# Minibinder mutations against a probable nicotinate-nucleotide adenylyltransferase

The target is a probable nicotinate-nucleotide adenylyltransferase from Candidatus Cloacimonadota.

Target sequence: MRRILFFGGTFDPIHYAHLIIAEDILQEQKIQTILFLPSLRPPHKECVASFNDRVRMVNLAIKDNAALECSDIEGVLPAPSYTINTLRALKERMQIDHIAFIIGMDSAVEFSTWKDPDALLNEFEILVIPRPGYSQDGVSERFSKKMNFLGTRMIDISSTEIRERIKKGRDINYLTPDVVIHHIMEKNLYR

Starting binder sequence: QNGPNISKENLEQIKSKTREILKKYGEGKEFYKEAKKLTDKFTEEKGVMVPDFLYAVNRVLEEVI

All structures and outcomes here come from computational prediction, and none reflects a measured affinity.

## Design 1: Pro51→Val

What happens when valine replaces Pro51 in the binder's third helix?

Result: Predicted binding is stronger. Proline lies against target Ser71, Leu90 and Met94; valine keeps Leu90 and Met94 and exchanges Ser71 for Arg93. A small, branched hydrophobic side chain may fit this helical patch better than the proline ring does. This becomes the working design.

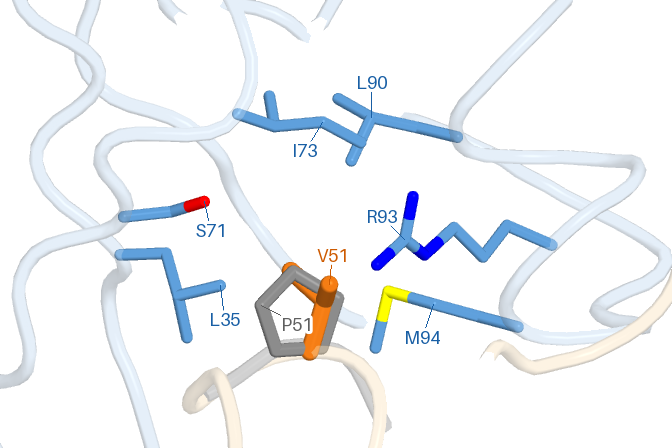
Pro51→Val near target Leu90, Arg93 and Met94, with the old side chain in gray, the new one in orange and target residues in blue. Dashes in these pictures mark polar contacts in a single prediction; the text counts only contacts that most of the models share.

## Design 2: Glu27→Arg

Does it matter if Glu27, in a binder loop, becomes a positively charged arginine?

Result: The mutation is predicted to be tolerated, with little change either way. Glu27 forms a salt bridge with target Arg2, whereas arginine finds no lasting partner. That bridge therefore seems to contribute little. The working design keeps Glu27.

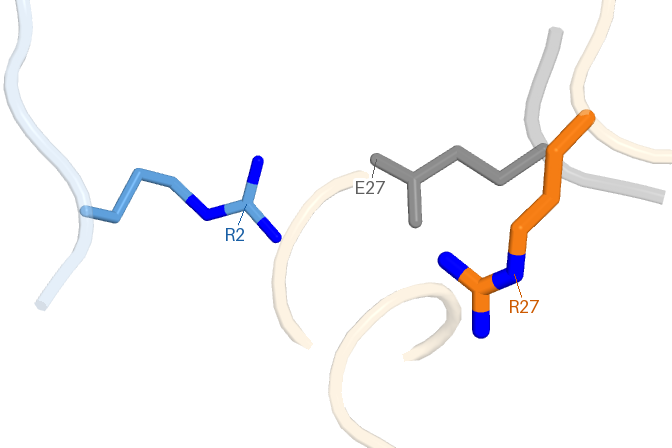
Glu27→Arg, shown with target Arg2.

## Design 3: Thr39→Arg

How does arginine fare in place of Thr39 in the binder's second helix?

Result: Predicted affinity rises. Threonine only grazes Glu69, on a target strand, while the longer arginine forms a salt bridge with it. Binder Lys36 gives up its own contact and bridge with Glu69 and gains hydrogen bonds to the backbone of target Ile62 and Asn65. The benefit may come from this division of labour. Arg39 is carried forward.

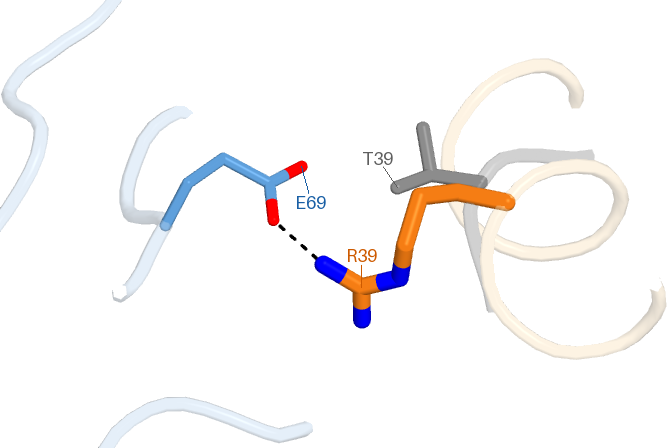
Thr39→Arg, shown with target Glu69.

## Design 4: Val50→Tyr

What follows when Val50, in the binder's third helix, becomes tyrosine?

Result: The modelled interaction gets much weaker. Valine rests against target Glu69. Tyrosine instead touches Asn59, Cys70 and Asp72, with a hydrogen bond to Asn59 and a backbone hydrogen bond to Asp72. Binder Tyr32 and Val51 also gain contacts, but Met49 loses target Ile73 and Leu54 loses target Met94. The large ring may shift the binder, costing hydrophobic packing that the new bonds cannot repay. Val50 stays.

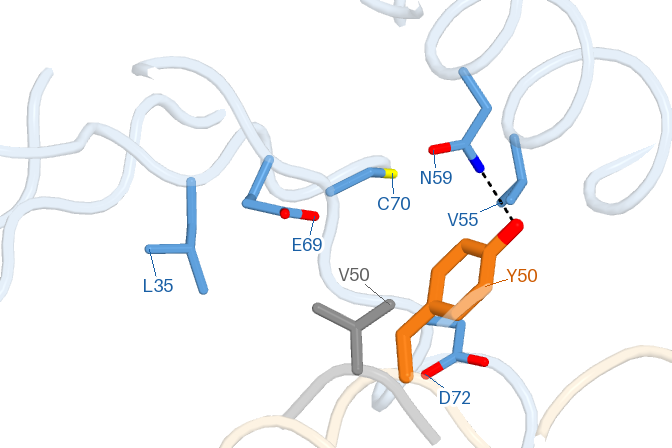
Val50→Tyr among target Asn59, Glu69, Cys70 and Asp72.

## Design 5: Asn5→Trp

What does tryptophan do in place of Asn5, in the loop near the binder's N-terminus?

Result: Predicted binding is weaker. Asparagine scarcely reaches target Arg93; tryptophan lies against it, and binder Pro4 gains a backbone hydrogen bond to the same residue. These added contacts do not explain the decline. The working design retains Asn5.

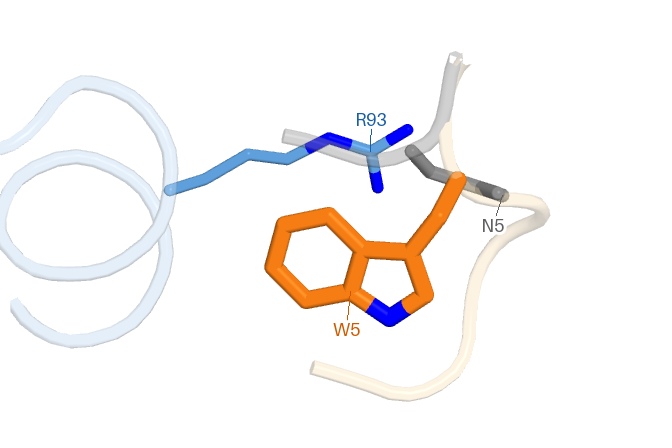
Asn5→Trp, shown with target Arg93.

## Design 6: Met49→Glu

How does the binder respond to glutamate at loop residue Met49?

Result: The mutation is predicted to be damaging. Methionine lies across target Asp72, Ile73 and Val76. Glutamate trades this packing for hydrogen bonds to Ser71 and the backbone of Asp72, and brings its negative charge close to that of Asp72. Repulsion and lost hydrophobic contact probably outweigh the new bonds. Met49 is kept.

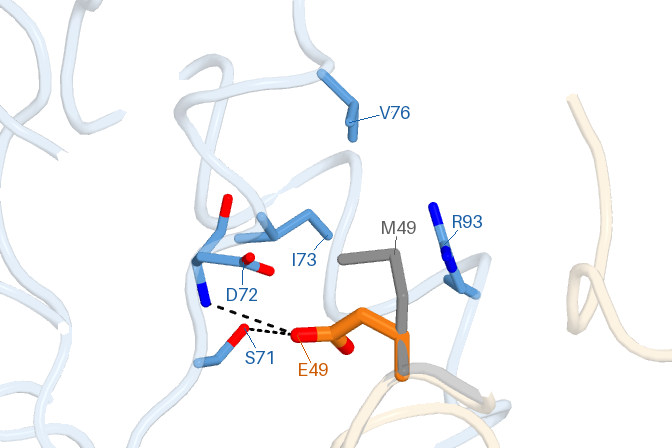
Met49→Glu with target Ser71, Asp72, Ile73 and Val76.

## Design 7: Asp40→Gln

What is the effect of exchanging Asp40, in the binder's second helix, for glutamine?

Result: The modelled interaction gets stronger. Aspartate has no consistent target partner in the working design, while glutamine hydrogen-bonds to the backbone of target Lys63. Binder Lys36 also regains contact with target Glu69, and Leu54 meets target Leu35.

Glutamine is longer and can donate a hydrogen bond, which plausibly suits this site. Removing a negative charge may help too, since Asp40 sits near target Glu69 in the starting design. Gln40 joins Val51 and Arg39 in the working design.

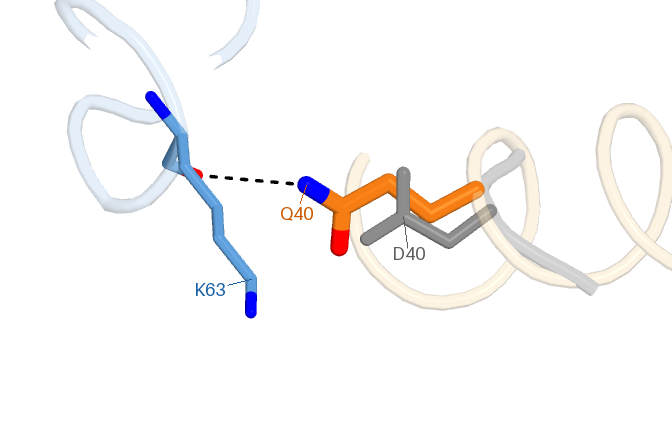
Asp40→Gln, shown with target Lys63.

## Design 8: Lys36→Tyr

What if tyrosine takes the place of Lys36 in the binder's second helix?

Result: Predicted affinity falls. Lysine donates hydrogen bonds to the backbone of target Ile62, Asn65 and Leu68 while touching Ala66 and Glu69. Tyrosine contacts Asn65, Ala66 and Glu69 but makes none of those bonds. An aromatic ring apparently cannot stand in for an amino group held among backbone carbonyls. Lys36 remains.

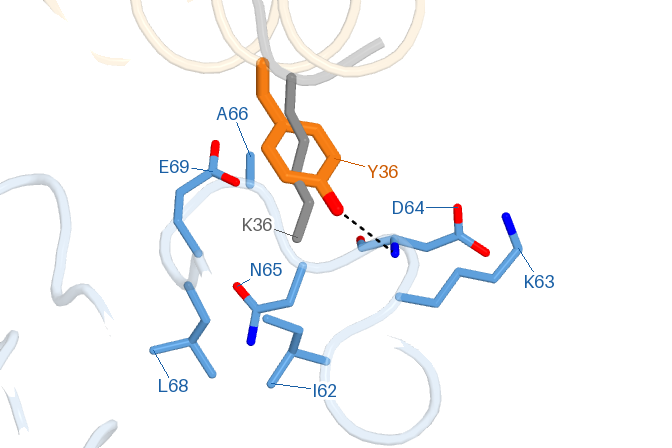
Lys36→Tyr with target Ile62, Asn65, Ala66, Leu68 and Glu69.

## Design 9: Val50→Ile

How does isoleucine, one carbon larger, compare with the binder's Val50?

Result: Predicted binding is weaker with isoleucine. It keeps valine's contact with target Glu69 and adds Ser71, while binder Asn2 and Lys36 pick up target Glu92 and Asn65, respectively. No lost contact accounts for the outcome, though together with the tyrosine variant it suggests limited room here. The working design keeps valine.

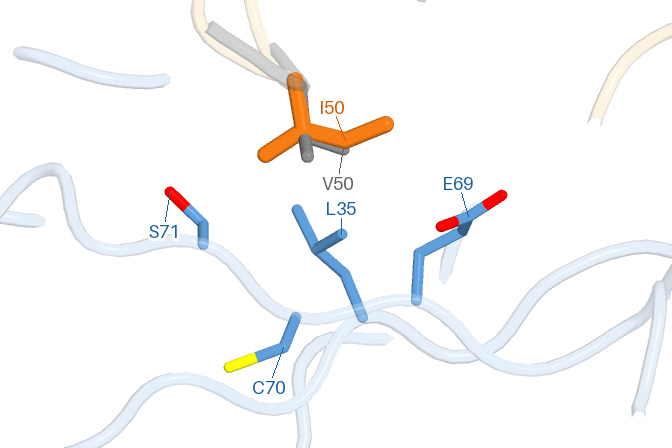
Val50→Ile with target Leu35, Glu69, Cys70 and Ser71.

## Design 10: Lys36→Asn

What happens when the binder's Lys36 becomes asparagine?

Result: This mutation is predicted to be damaging. Asparagine still touches target Ala66 and makes a hydrogen bond to Glu69, but the bonds to the backbone of Ile62, Asn65 and Leu68 disappear. Tyrosine loses the same bonds, which points to lysine's reach and charged tip as the useful features. Lys36 is retained.

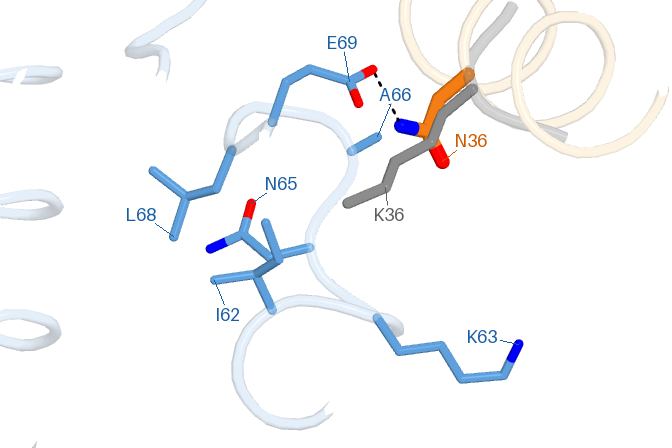
Lys36→Asn with target Ile62, Asn65, Ala66, Leu68 and Glu69.

## Design 11: Asn2→Asp

What comes of changing Asn2, in the binder's N-terminal loop, to aspartate?

Result: Predicted affinity is essentially unchanged. Asparagine only brushes target Glu92, and aspartate puts a like charge near it. A mobile chain end may accommodate that repulsion at little cost. The mutation is not carried forward.

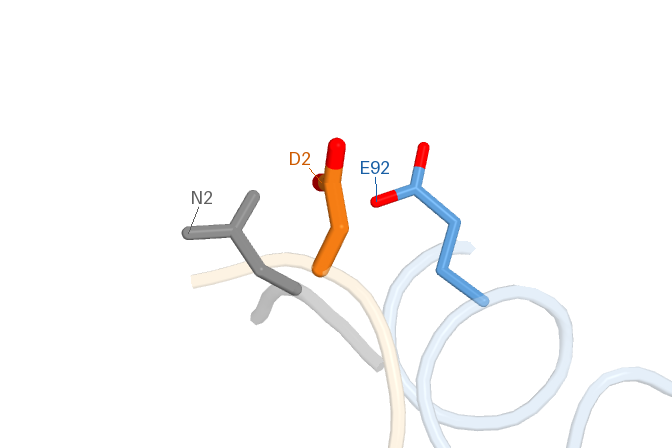
Asn2→Asp, shown with target Glu92.

## Design 12: Asp52→Phe

How does phenylalanine fare in place of Asp52 in the binder's third helix?

Result: Predicted affinity falls sharply. Aspartate forms a salt bridge with target Arg93, whereas phenylalanine hardly meets that residue. The charge pair looks important, although a bulky hydrophobic ring left without a partner could add to the penalty. Asp52 stays.

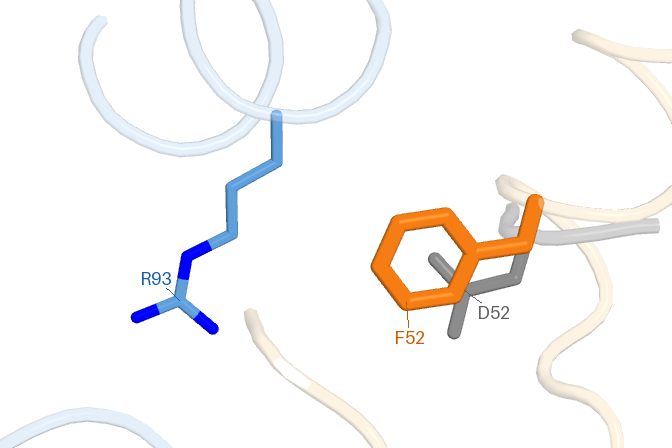
Asp52→Phe, shown with target Arg93.

## Design 13: Arg39→Lys

Does it make a difference if lysine supplies the positive charge of binder Arg39?

Result: The modelled interaction gets weaker. Either residue forms a salt bridge with target Glu69, but the surroundings differ. Binder Lys36 and Val50 lose contact with Glu69, and Leu54 loses target Leu35. Meanwhile, binder Pro4 gains target Gln95, and Lys36 gains target Lys63 and Asn65. Arginine's longer side chain and broad, flat tip may hold the bridge in a geometry that suits its neighbours. The working design keeps Arg39.

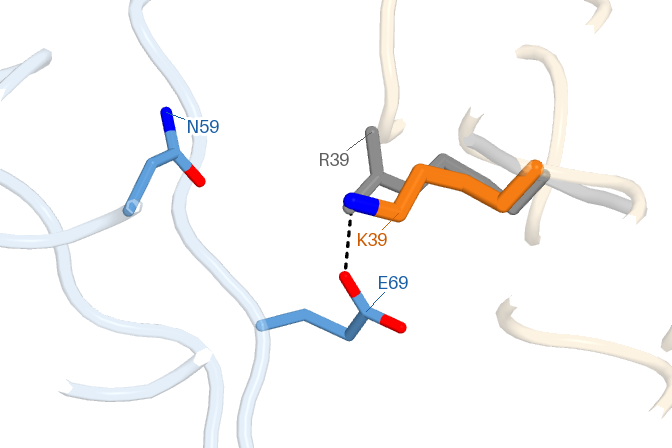
Arg39→Lys with target Asn59 and Glu69.

## Design 14: Val50→His

What does histidine do in place of the binder's Val50?

Result: Predicted binding is far weaker. Histidine leaves valine's partner, target Glu69, to lie against Cys70 and Asp72 and hydrogen-bond with Asn59 and Asp72. Binder Lys36 exchanges target Ala66 for Lys63, and Met49 loses target Ile73. The resemblance to tyrosine at this position suggests that a ring cannot fit where valine sits and disturbs nearby packing. Val50 is kept.

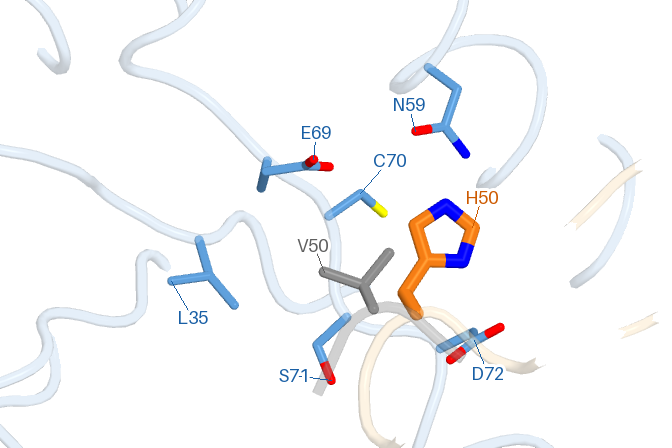
Val50→His among target Asn59, Glu69, Cys70 and Asp72.

## Design 15: Val51→Tyr

What is the effect of tyrosine at Val51 in the binder's third helix?

Result: The mutation is predicted to be severely damaging. In the working design, valine touches target Arg93 and Met94. Tyrosine keeps these and extends to Ile73 and Leu90, but binder Met49 loses target Asp72 and Ile73. The ring seems to gain its contacts by crowding out the methionine. Val51 remains.

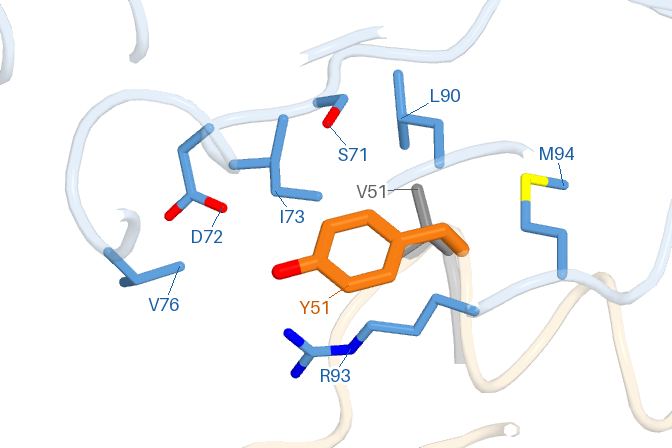
Val51→Tyr with target Asp72, Ile73, Leu90, Arg93 and Met94.

## Design 16: Glu62→Ile

What follows when isoleucine replaces Glu62, near the end of the binder's third helix?

Result: Predicted affinity falls. Glutamate makes only a glancing contact with target Met1, and isoleucine has no persistent partner. Elsewhere, binder Asn2 meets target Glu92, and binder Asn58 hydrogen-bonds to the backbone of Met1. The contacts offer no clear reason for the drop. Glu62 is retained.

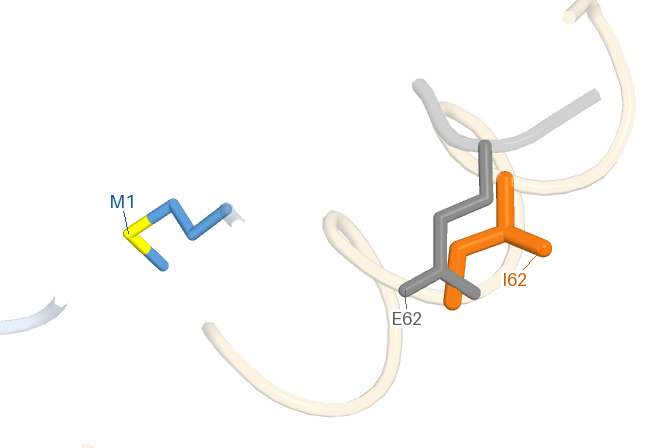
Glu62→Ile, shown with target Met1.

## The final design: Thr39→Arg + Asp40→Gln + Pro51→Val

Design 7 is the best overall. Its predicted binding is much stronger than that of the starting design, and its interface is modelled with confidence.

Final binder sequence: QNGPNISKENLEQIKSKTREILKKYGEGKEFYKEAKKLRQKFTEEKGVMVVDFLYAVNRVLEEVI

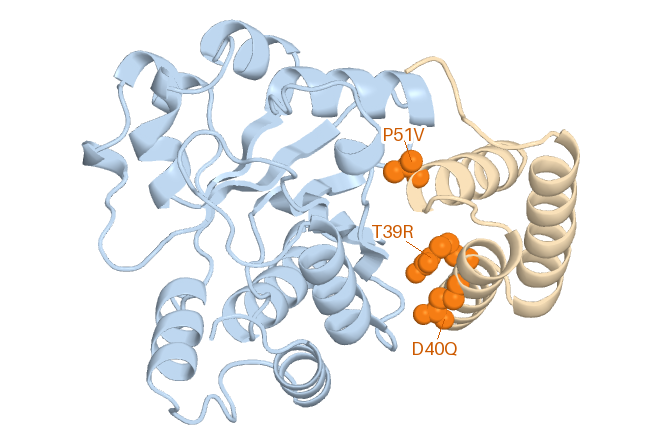
The whole final complex, with the target in pale blue, the binder in pale orange and the side chains from Thr39→Arg + Asp40→Gln + Pro51→Val as orange spheres.

## What this target wants from a binder

On the binder's second helix, the predictions favor long polar side chains. Lysine at 36 bonds to the backbone of target Ile62, Asn65 and Leu68. Arginine at 39 pairs with target Glu69 and does better than lysine, and glutamine at 40 reaches the backbone of target Lys63.

Around the start of the third helix, they favor closely fitted hydrophobic residues beside an acid. Methionine at 49 covers target Ile73 and Val76, valines at 50 and 51 meet target Glu69 and the Arg93–Met94 patch, respectively, and aspartate at 52 pairs with Arg93. Binder Leu54 and Tyr55 also contact target Met94, and binder Tyr32 contacts target Gln32, but no mutation tests them.

The predictions most strongly disfavor the aromatic rings tried at binder positions 50, 51 and 52, and even isoleucine is unfavorable at 50. They also argue against glutamate at 49, tyrosine or asparagine at 36 and, for unclear reasons, tryptophan at 5 and isoleucine at 62. Positions 2 and 27 tolerate the charge changes tried. Extra contacts alone do not ensure stronger predicted binding, so judge each side chain also by what its neighbours gain or lose.